# Antibody recognition of a Wzt C-terminal domain-containing protein

The target was a bacterial Wzt C-terminal domain-containing protein. Its binding site comprised several strands and neighbouring loops, with arginines and a histidine set among acidic and small residues. The binder was an antibody Fv, numbered sequentially along each chain. All structures and binding outcomes here were computed, not measured.

Target sequence: MKVEIFTLCDAATADAGGKLNILGSFDRINAAAIPVTHPLCALAIKLRFERLEEGQKRIRISFMDTDGTAVMPTLEAATQVSFPPGEHSVTACLVLQIQQIKLPNYGEYSIDLAVDGRHEASIPFFVRPPLGQETES

Starting Fv: VH: QVQLQQWGAGLLKPSETLSLTCAVYGGSIRNYYWSWIRQPPGKGLEWIGEINDRRRENYNPSLKSRVTMSVDTSKNQFSLKVSSVTAADTAVYFCARDYDDPDSGNVWGKGTTVTVSS VL: QSVLTQPPSASGTPGQRVSISCSGSSSNIGTMFVWWYQQLPGTAPKLLIFANNERPSGVPDRFSGSKSGTSASLAISGLRSEDEADYYCAAQEASTGLMVFGTGTKVTVL

Modelled complex:
């Protein structure tokens, strides 16, 4: 399988035709002080599967700080991969709403994606002081 | 197919540190979660924790203060340390790969018997 | 805290169907995948079922898994003497990602 889209954004939807809509993709949260709580965002995910990969897929999302410490509970989801007749490649789109993320420190964070227990992708995001303000630590 | 070989000291005194190593053959340690599970004599399975090559670590809360796991990608090995052992840590310890492979399933080591003397 | 409860034993004669329950909660079995393991005496556990009801290659189709609500079930149809073993369910706790094993069921073939 391949990860075609894995991004943090302000909002996302999957429409009735299976199209993925992404509004406000970002990798940075500017915060005047820590700890900061980010009230609402989304993860937009698009996975490509080959014919031999049909079946239920276990999706695991982990949010971690620089030290590998979880900053929120692991998210688990399931998706069904089915192939129409004659198709050898299909995609699955997932949108996960993320609410009230507590971010205790400035620095780099990561979001890891695993499928069926195998790590497939990692994306970073950063919590920084506002532009033009130096960090105190 | 992937195979796991495990080793370590099998007889310990109270307060010593248990140290076990698991080597991965026929596959890469990278991109997988690796677990340690233990089974006291005549009892059920207890999950100790998991680790991957990206420093993602998750430990059983009842053991977390005494447990350390590590991955050595250059040797294709991962390891477990349990500090301050007591008789309650006497068990068979298994290493395992946490991957739902449709062909091979999860892969487990053969187990290492650890006895903590009185 | 989280406990997956199984009956301590189950039995049947060759050819019978034996079912093993695994009772959990909404935060584990209710929302997470279930695994089933077979442990023959003196050996490491072997995966029988993953993703609630899927079998790895080489596991006979007389082993089947299901779940409903906060409970899961392993069924062994056409019971054979080689099925005499301990059986464990497992699931992750949604809030922590911890793997939790069931209390175990000893299956005896009469």

Each variant was built on and compared with the template, the best design up to that point.

## Heavy-chain E57R

With E57R in CDR-H2, predicted affinity declined relative to the template. Glu57 had made no consistent target contact, and the arginine variant could not be placed reliably, so the contacts did not explain the cost of reversing this charge.

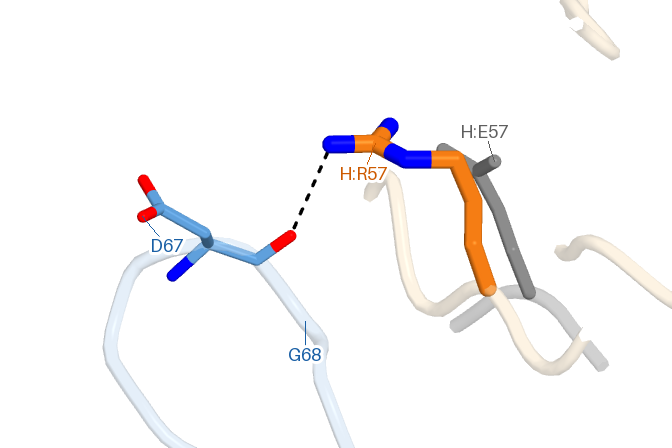
Heavy-chain E57R, with the old side chain in gray, the new one in orange, and target Asp67 and Gly68 in blue. Throughout, dashed lines are the polar contacts of just the one model drawn; the discussion ignores those that don't recur across predictions.

## Light-chain E54A

After E54A in CDR-L2, modelled binding weakened. Glu54 had hydrogen-bonded to the backbone of target Gln56, which a methyl side chain cannot do. That loss was a plausible cause, although the variant's pose was uncertain.

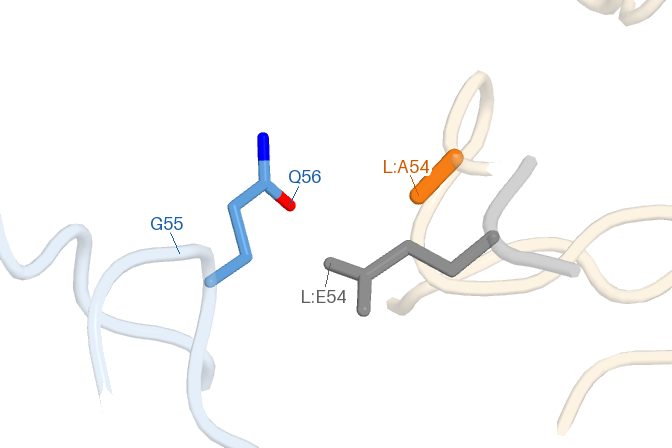
Light-chain E54A beside target Gly55 and Gln56.

## Heavy-chain D98Y

In the D98Y variant, predicted recognition of the target was poorer. Asp98 in CDR-H3 had formed a salt bridge with target Arg58. Tyrosine removed the charge and added bulk, and without a dependable pose these effects could not be separated.

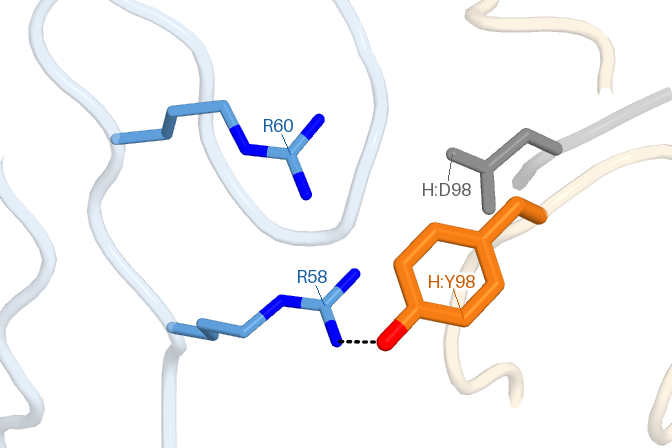
Heavy-chain D98Y with target Arg58 and Arg60.

## Heavy-chain Y99E

Variant Y99E behaved in the model as a compromised binder. Tyr99 in CDR-H3 had rested against target Asp116 and Arg118; with glutamate, no clear binding mode emerged. Losing the ring and bringing a carboxylate toward Asp116 may both have hurt.

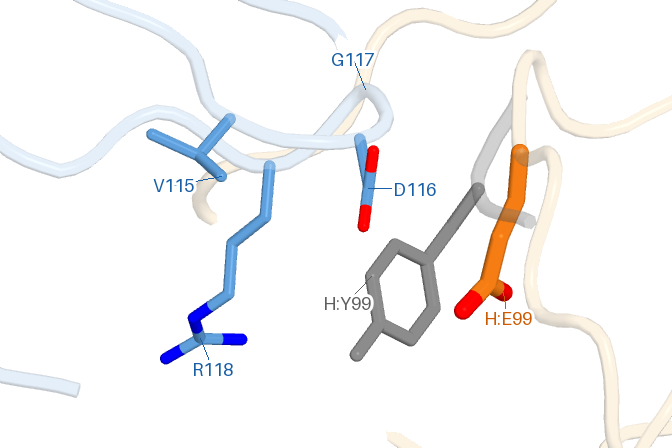
Heavy-chain Y99E with the target segment from Val115 to Arg118.

## Heavy-chain Y99L

Modelled with the target, Y99L appeared to be a weaker binder. It too lacked a trustworthy pose. Since leucine is uncharged, the result suggested that hydrophobicity alone could not replace the flat, hydroxyl-bearing ring that had lain against target Asp116 and Arg118.

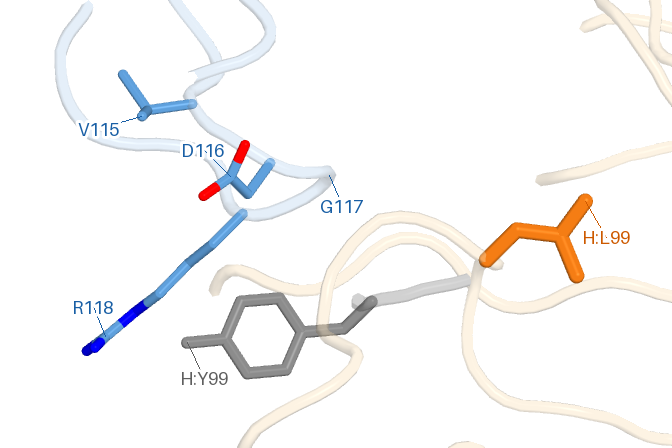
Heavy-chain Y99L laid onto the template's pose, with target Val115 to Arg118.

## Heavy-chain N52L

N52L in CDR-H2 brought a gain in predicted affinity and became the template. Asn52 had no steady partner, whereas leucine packed against target His119, probably offering the imidazole ring a better nonpolar surface.

The interface also shifted elsewhere. Light-chain Met32 reached target Thr74, and light-chain Phe33 left target Lys57 while gaining packing and a backbone hydrogen bond with Glu76. Heavy-chain Arg54 stopped packing against His119, and heavy-chain Asp98 lost its salt bridge to target Arg58.

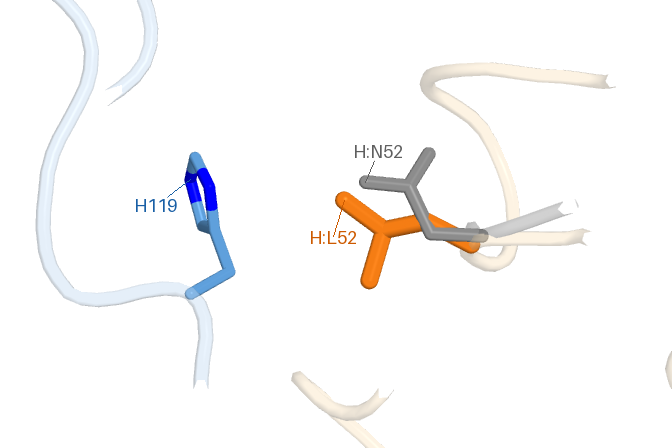
Heavy-chain N52L beside target His119.

## Heavy-chain R55K

In silico, R55K lowered affinity relative to the new template. There, Arg55 in CDR-H2 had formed a salt bridge with target Asp112, hydrogen-bonded to His119 and Ser122, and leaned on His119. Lysine only grazed target Gly68, and heavy-chain Tyr99 lost its packing against target Gly117. Positive charge alone apparently could not replace the branched, planar guanidinium group.

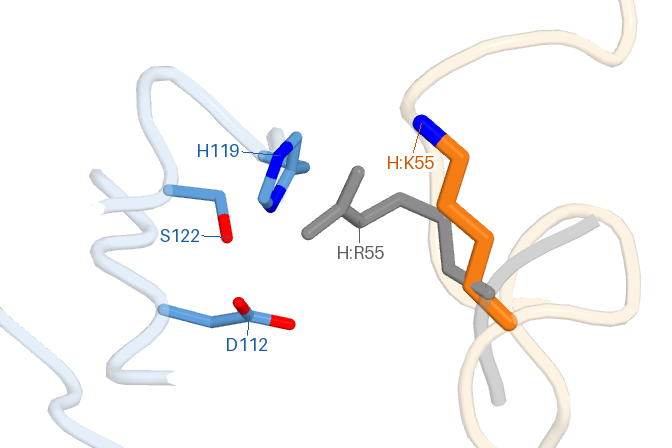
Heavy-chain R55K with target Asp112, His119 and Ser122.

## Heavy-chain Y32Q

According to the model, binding fell after Y32Q in CDR-H1. Tyr32 had lain across target Gly117 and Arg118. A flexible amide probably covered this loop less well than a ring, though the variant's placement was too uncertain to tell.

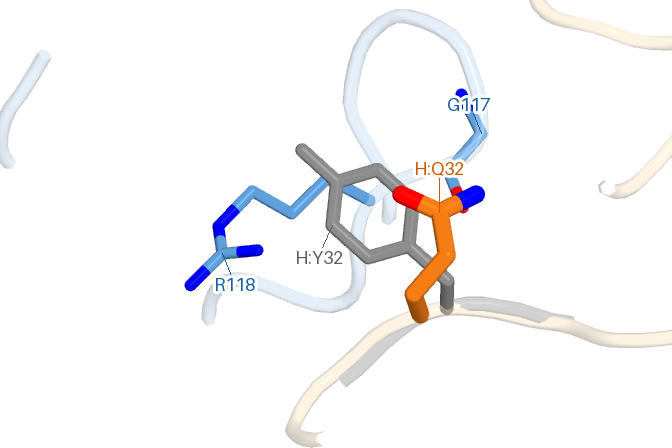
Heavy-chain Y32Q beside target Gly117 and Arg118.

## Light-chain Q92T

With Q92T in CDR-L3, predicted recognition was far better, and the substitution joined heavy-chain N52L in the template. Gln92 had only brushed target Arg60, Thr74 and Glu76. Threonine hydrogen-bonded to Arg60 and packed against it, while heavy-chain Glu50 lost its salt bridge to that arginine. A short, branched side chain carrying both hydroxyl and methyl groups seemed to fit better than a long amide.

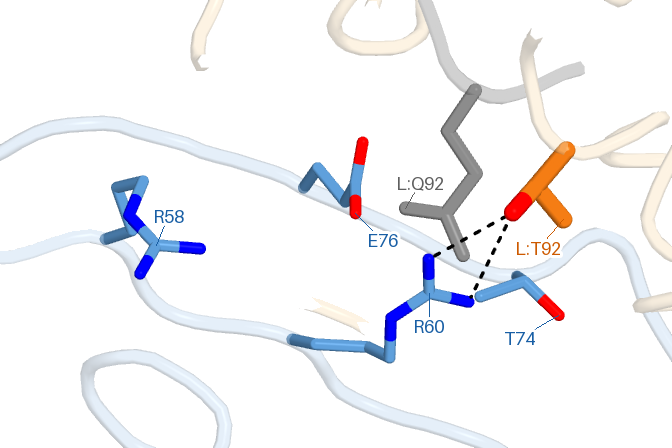
Light-chain Q92T among target Arg58, Arg60, Thr74 and Glu76.

## Heavy-chain Y99G

Variant Y99G was computed to be a poorer binder. In this template, Tyr99 had packed against target Arg60 and hydrogen-bonded to it; glycine kept no stable contact. Heavy-chain Tyr32 also lost its packing against target Gly117, and heavy-chain Arg55 its hydrogen bond to target His119, suggesting that the ring supported neighbouring loops.

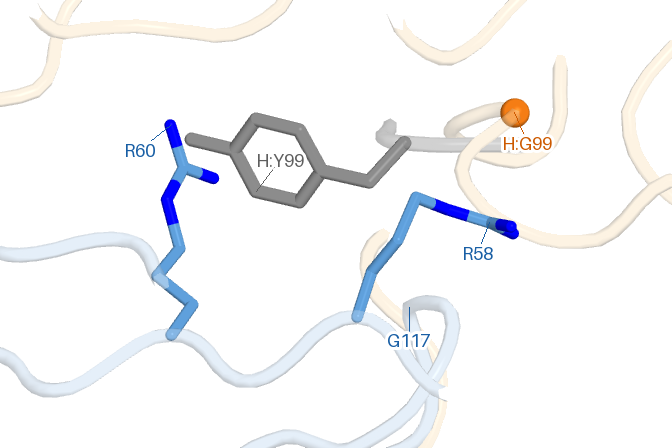
Heavy-chain Y99G with target Arg58, Arg60 and Gly117.

## Light-chain A94L

The modelled A94L variant appeared to be a far weaker binder. Ala94 in CDR-L3 had shared a backbone-to-backbone hydrogen bond with target Thr74. Such bonds require close approach, which leucine may have obstructed, but no reliable pose was available to confirm a clash.

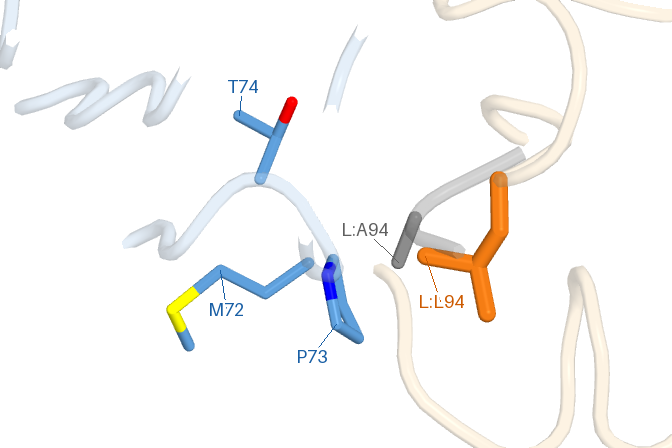
Light-chain A94L beside target Met72, Pro73 and Thr74.

## Heavy-chain N58K

N58K in CDR-H2 gave a predicted affinity gain and was carried into the template. Asn58 had scarcely reached target Gly68, while lysine lay near target Arg60, a pairing of like charges that did not explain the improvement. The benefit may have been indirect: heavy-chain Arg56 gained a salt bridge with target Asp112 and hydrogen bonds to Ser110 and Ser122, although heavy-chain Arg55 no longer packed against target His119.

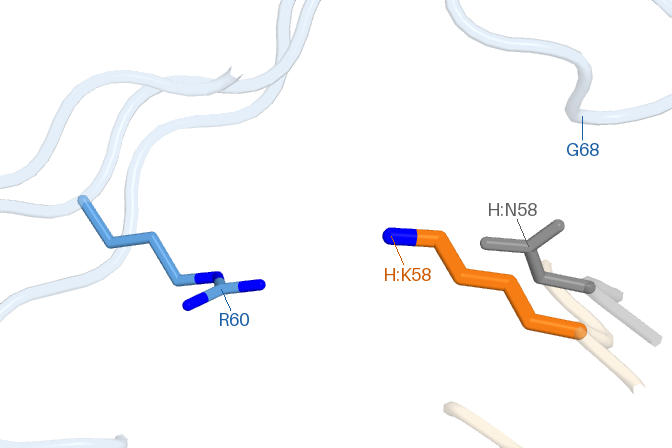
Heavy-chain N58K with target Arg60 and Gly68.

## Light-chain T92E

Computed affinity declined sharply with T92E. Threonine's hydrogen bond and packing with target Arg60 gave way to a salt bridge with that residue, plus a hydrogen bond and packing with target Thr74. These seemingly favourable contacts did not account for the loss. As glutamine had also ranked far below threonine, a longer side chain may have fitted poorly, and burying a charge may have added a cost.

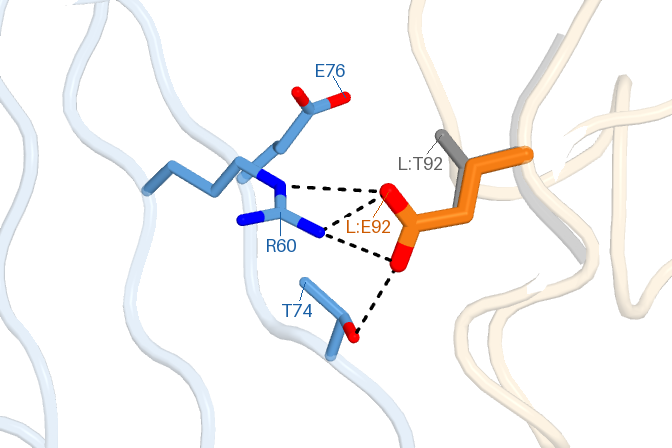
Light-chain T92E among target Arg60, Thr74 and Glu76.

## Heavy-chain Y32V

After Y32V, predicted binding dropped below that of the template. Where tyrosine had covered target Gly117 and Arg118, valine only skimmed Arg118, and heavy-chain Tyr99 lost its hold on target Arg60. Together with Y32Q, this pointed to a need for the ring's broad surface.

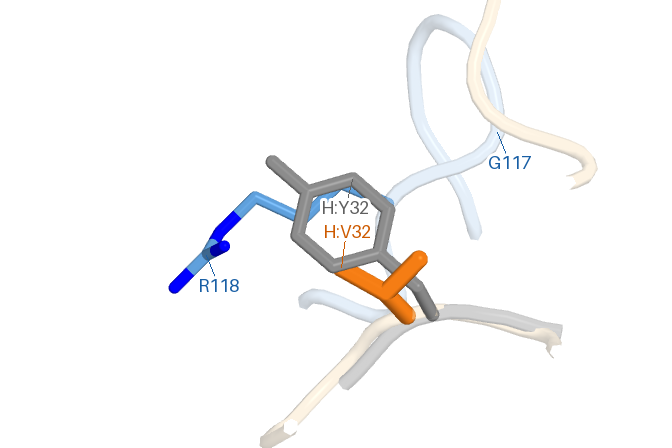
Heavy-chain Y32V beside target Gly117 and Arg118.

## Heavy-chain Y33V

In the Y33V variant, modelled recognition was far poorer. Tyr33 in CDR-H1 had made only glancing contact with target Ala114, Gly117 and His119, and valine made none consistently. Heavy-chain Tyr99 moved from target Arg60 to Asp116. Heavy-chain Asp100 gained packing and a salt bridge with target Arg58, against which light-chain Ala51 no longer packed. Tyr33 therefore probably helped to position CDR-H3.

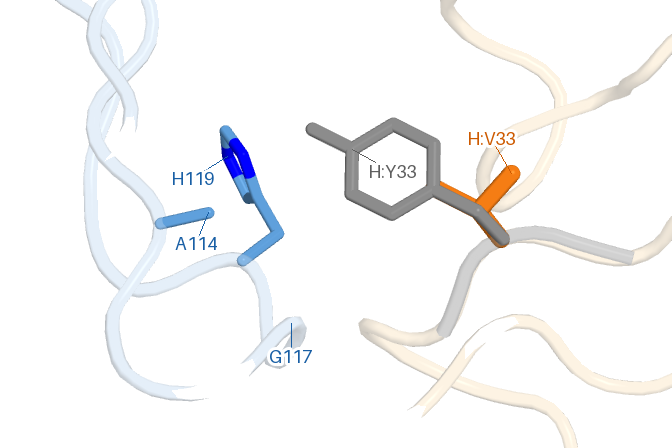
Heavy-chain Y33V with target Ala114, Gly117 and His119.

## Heavy-chain D101G

Variant D101G behaved in silico as a weaker binder. Asp101 in CDR-H3 had lightly touched target Arg58 and Asp116, and glycine retained only the latter contact. Heavy-chain Tyr99 again left target Arg60 for Asp116, while heavy-chain Asp100 gained a salt bridge with Arg58 but approached the like-charged Asp116. Glycine may have loosened the loop enough to permit this rearrangement.

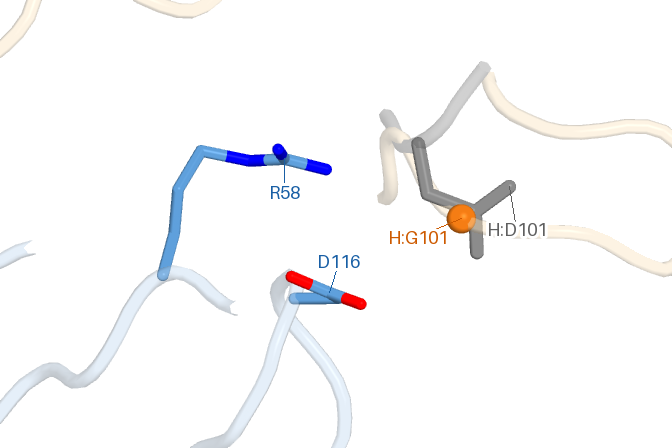
Heavy-chain D101G with target Arg58 and Asp116.

## Heavy-chain N52L/N58K with light-chain Q92T

The best design combined these three substitutions. It was predicted to bind far better than the starting Fv, and its interface was modelled with confidence.

Final Fv: VH: QVQLQQWGAGLLKPSETLSLTCAVYGGSIRNYYWSWIRQPPGKGLEWIGEILDRRREKYNPSLKSRVTMSVDTSKNQFSLKVSSVTAADTAVYFCARDYDDPDSGNVWGKGTTVTVSS VL: QSVLTQPPSASGTPGQRVSISCSGSSSNIGTMFVWWYQQLPGTAPKLLIFANNERPSGVPDRFSGSKSGTSASLAISGLRSEDEADYYCAATEASTGLMVFGTGTKVTVL

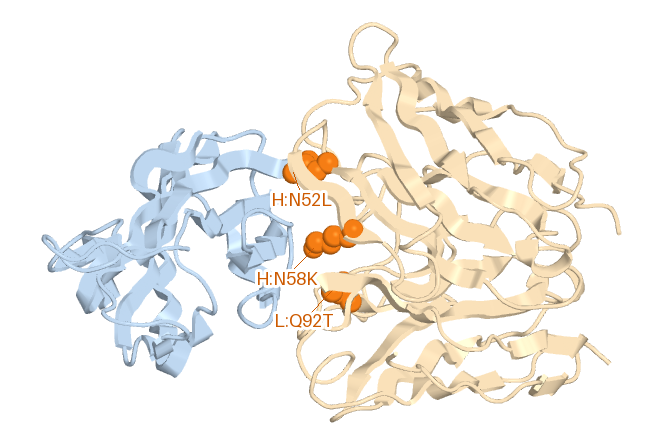
The final complex, with the target in pale blue, the Fv in pale orange, and side chains that differ from the start as orange spheres.

## What the predictions favoured

Around target Gly117 to His119, the predictions favoured heavy-chain tyrosines at 32 and 33 and a nonpolar leucine at 52, beside a backbone hydrogen bond from heavy-chain Asn31. Heavy-chain Arg55 hydrogen-bonded to target His119, and heavy-chain Arg56 engaged target Asp112 and nearby serines once lysine occupied heavy-chain position 58.

Target Arg60 was best served by neutral side chains that both packed and hydrogen-bonded: heavy-chain Tyr99 and the compact light-chain Thr92. Light-chain Met32, Phe33, Phe50 and Ala51, none of them varied, together covered target Arg58, Thr74 and Glu76 to Ala78, while the small light-chain Ala94 met the backbone of Thr74.

The predictions disfavoured replacing heavy-chain Tyr32, Tyr33 or Tyr99, lengthening the side chains at light-chain 92 or 94, and putting lysine at heavy-chain 55 or glycine at 101. They also preferred heavy-chain Glu57 and Asp98 and light-chain Glu54 to the single replacement tried for each. A new salt bridge was no assurance of better predicted binding, especially where packing against target Arg60 was lost.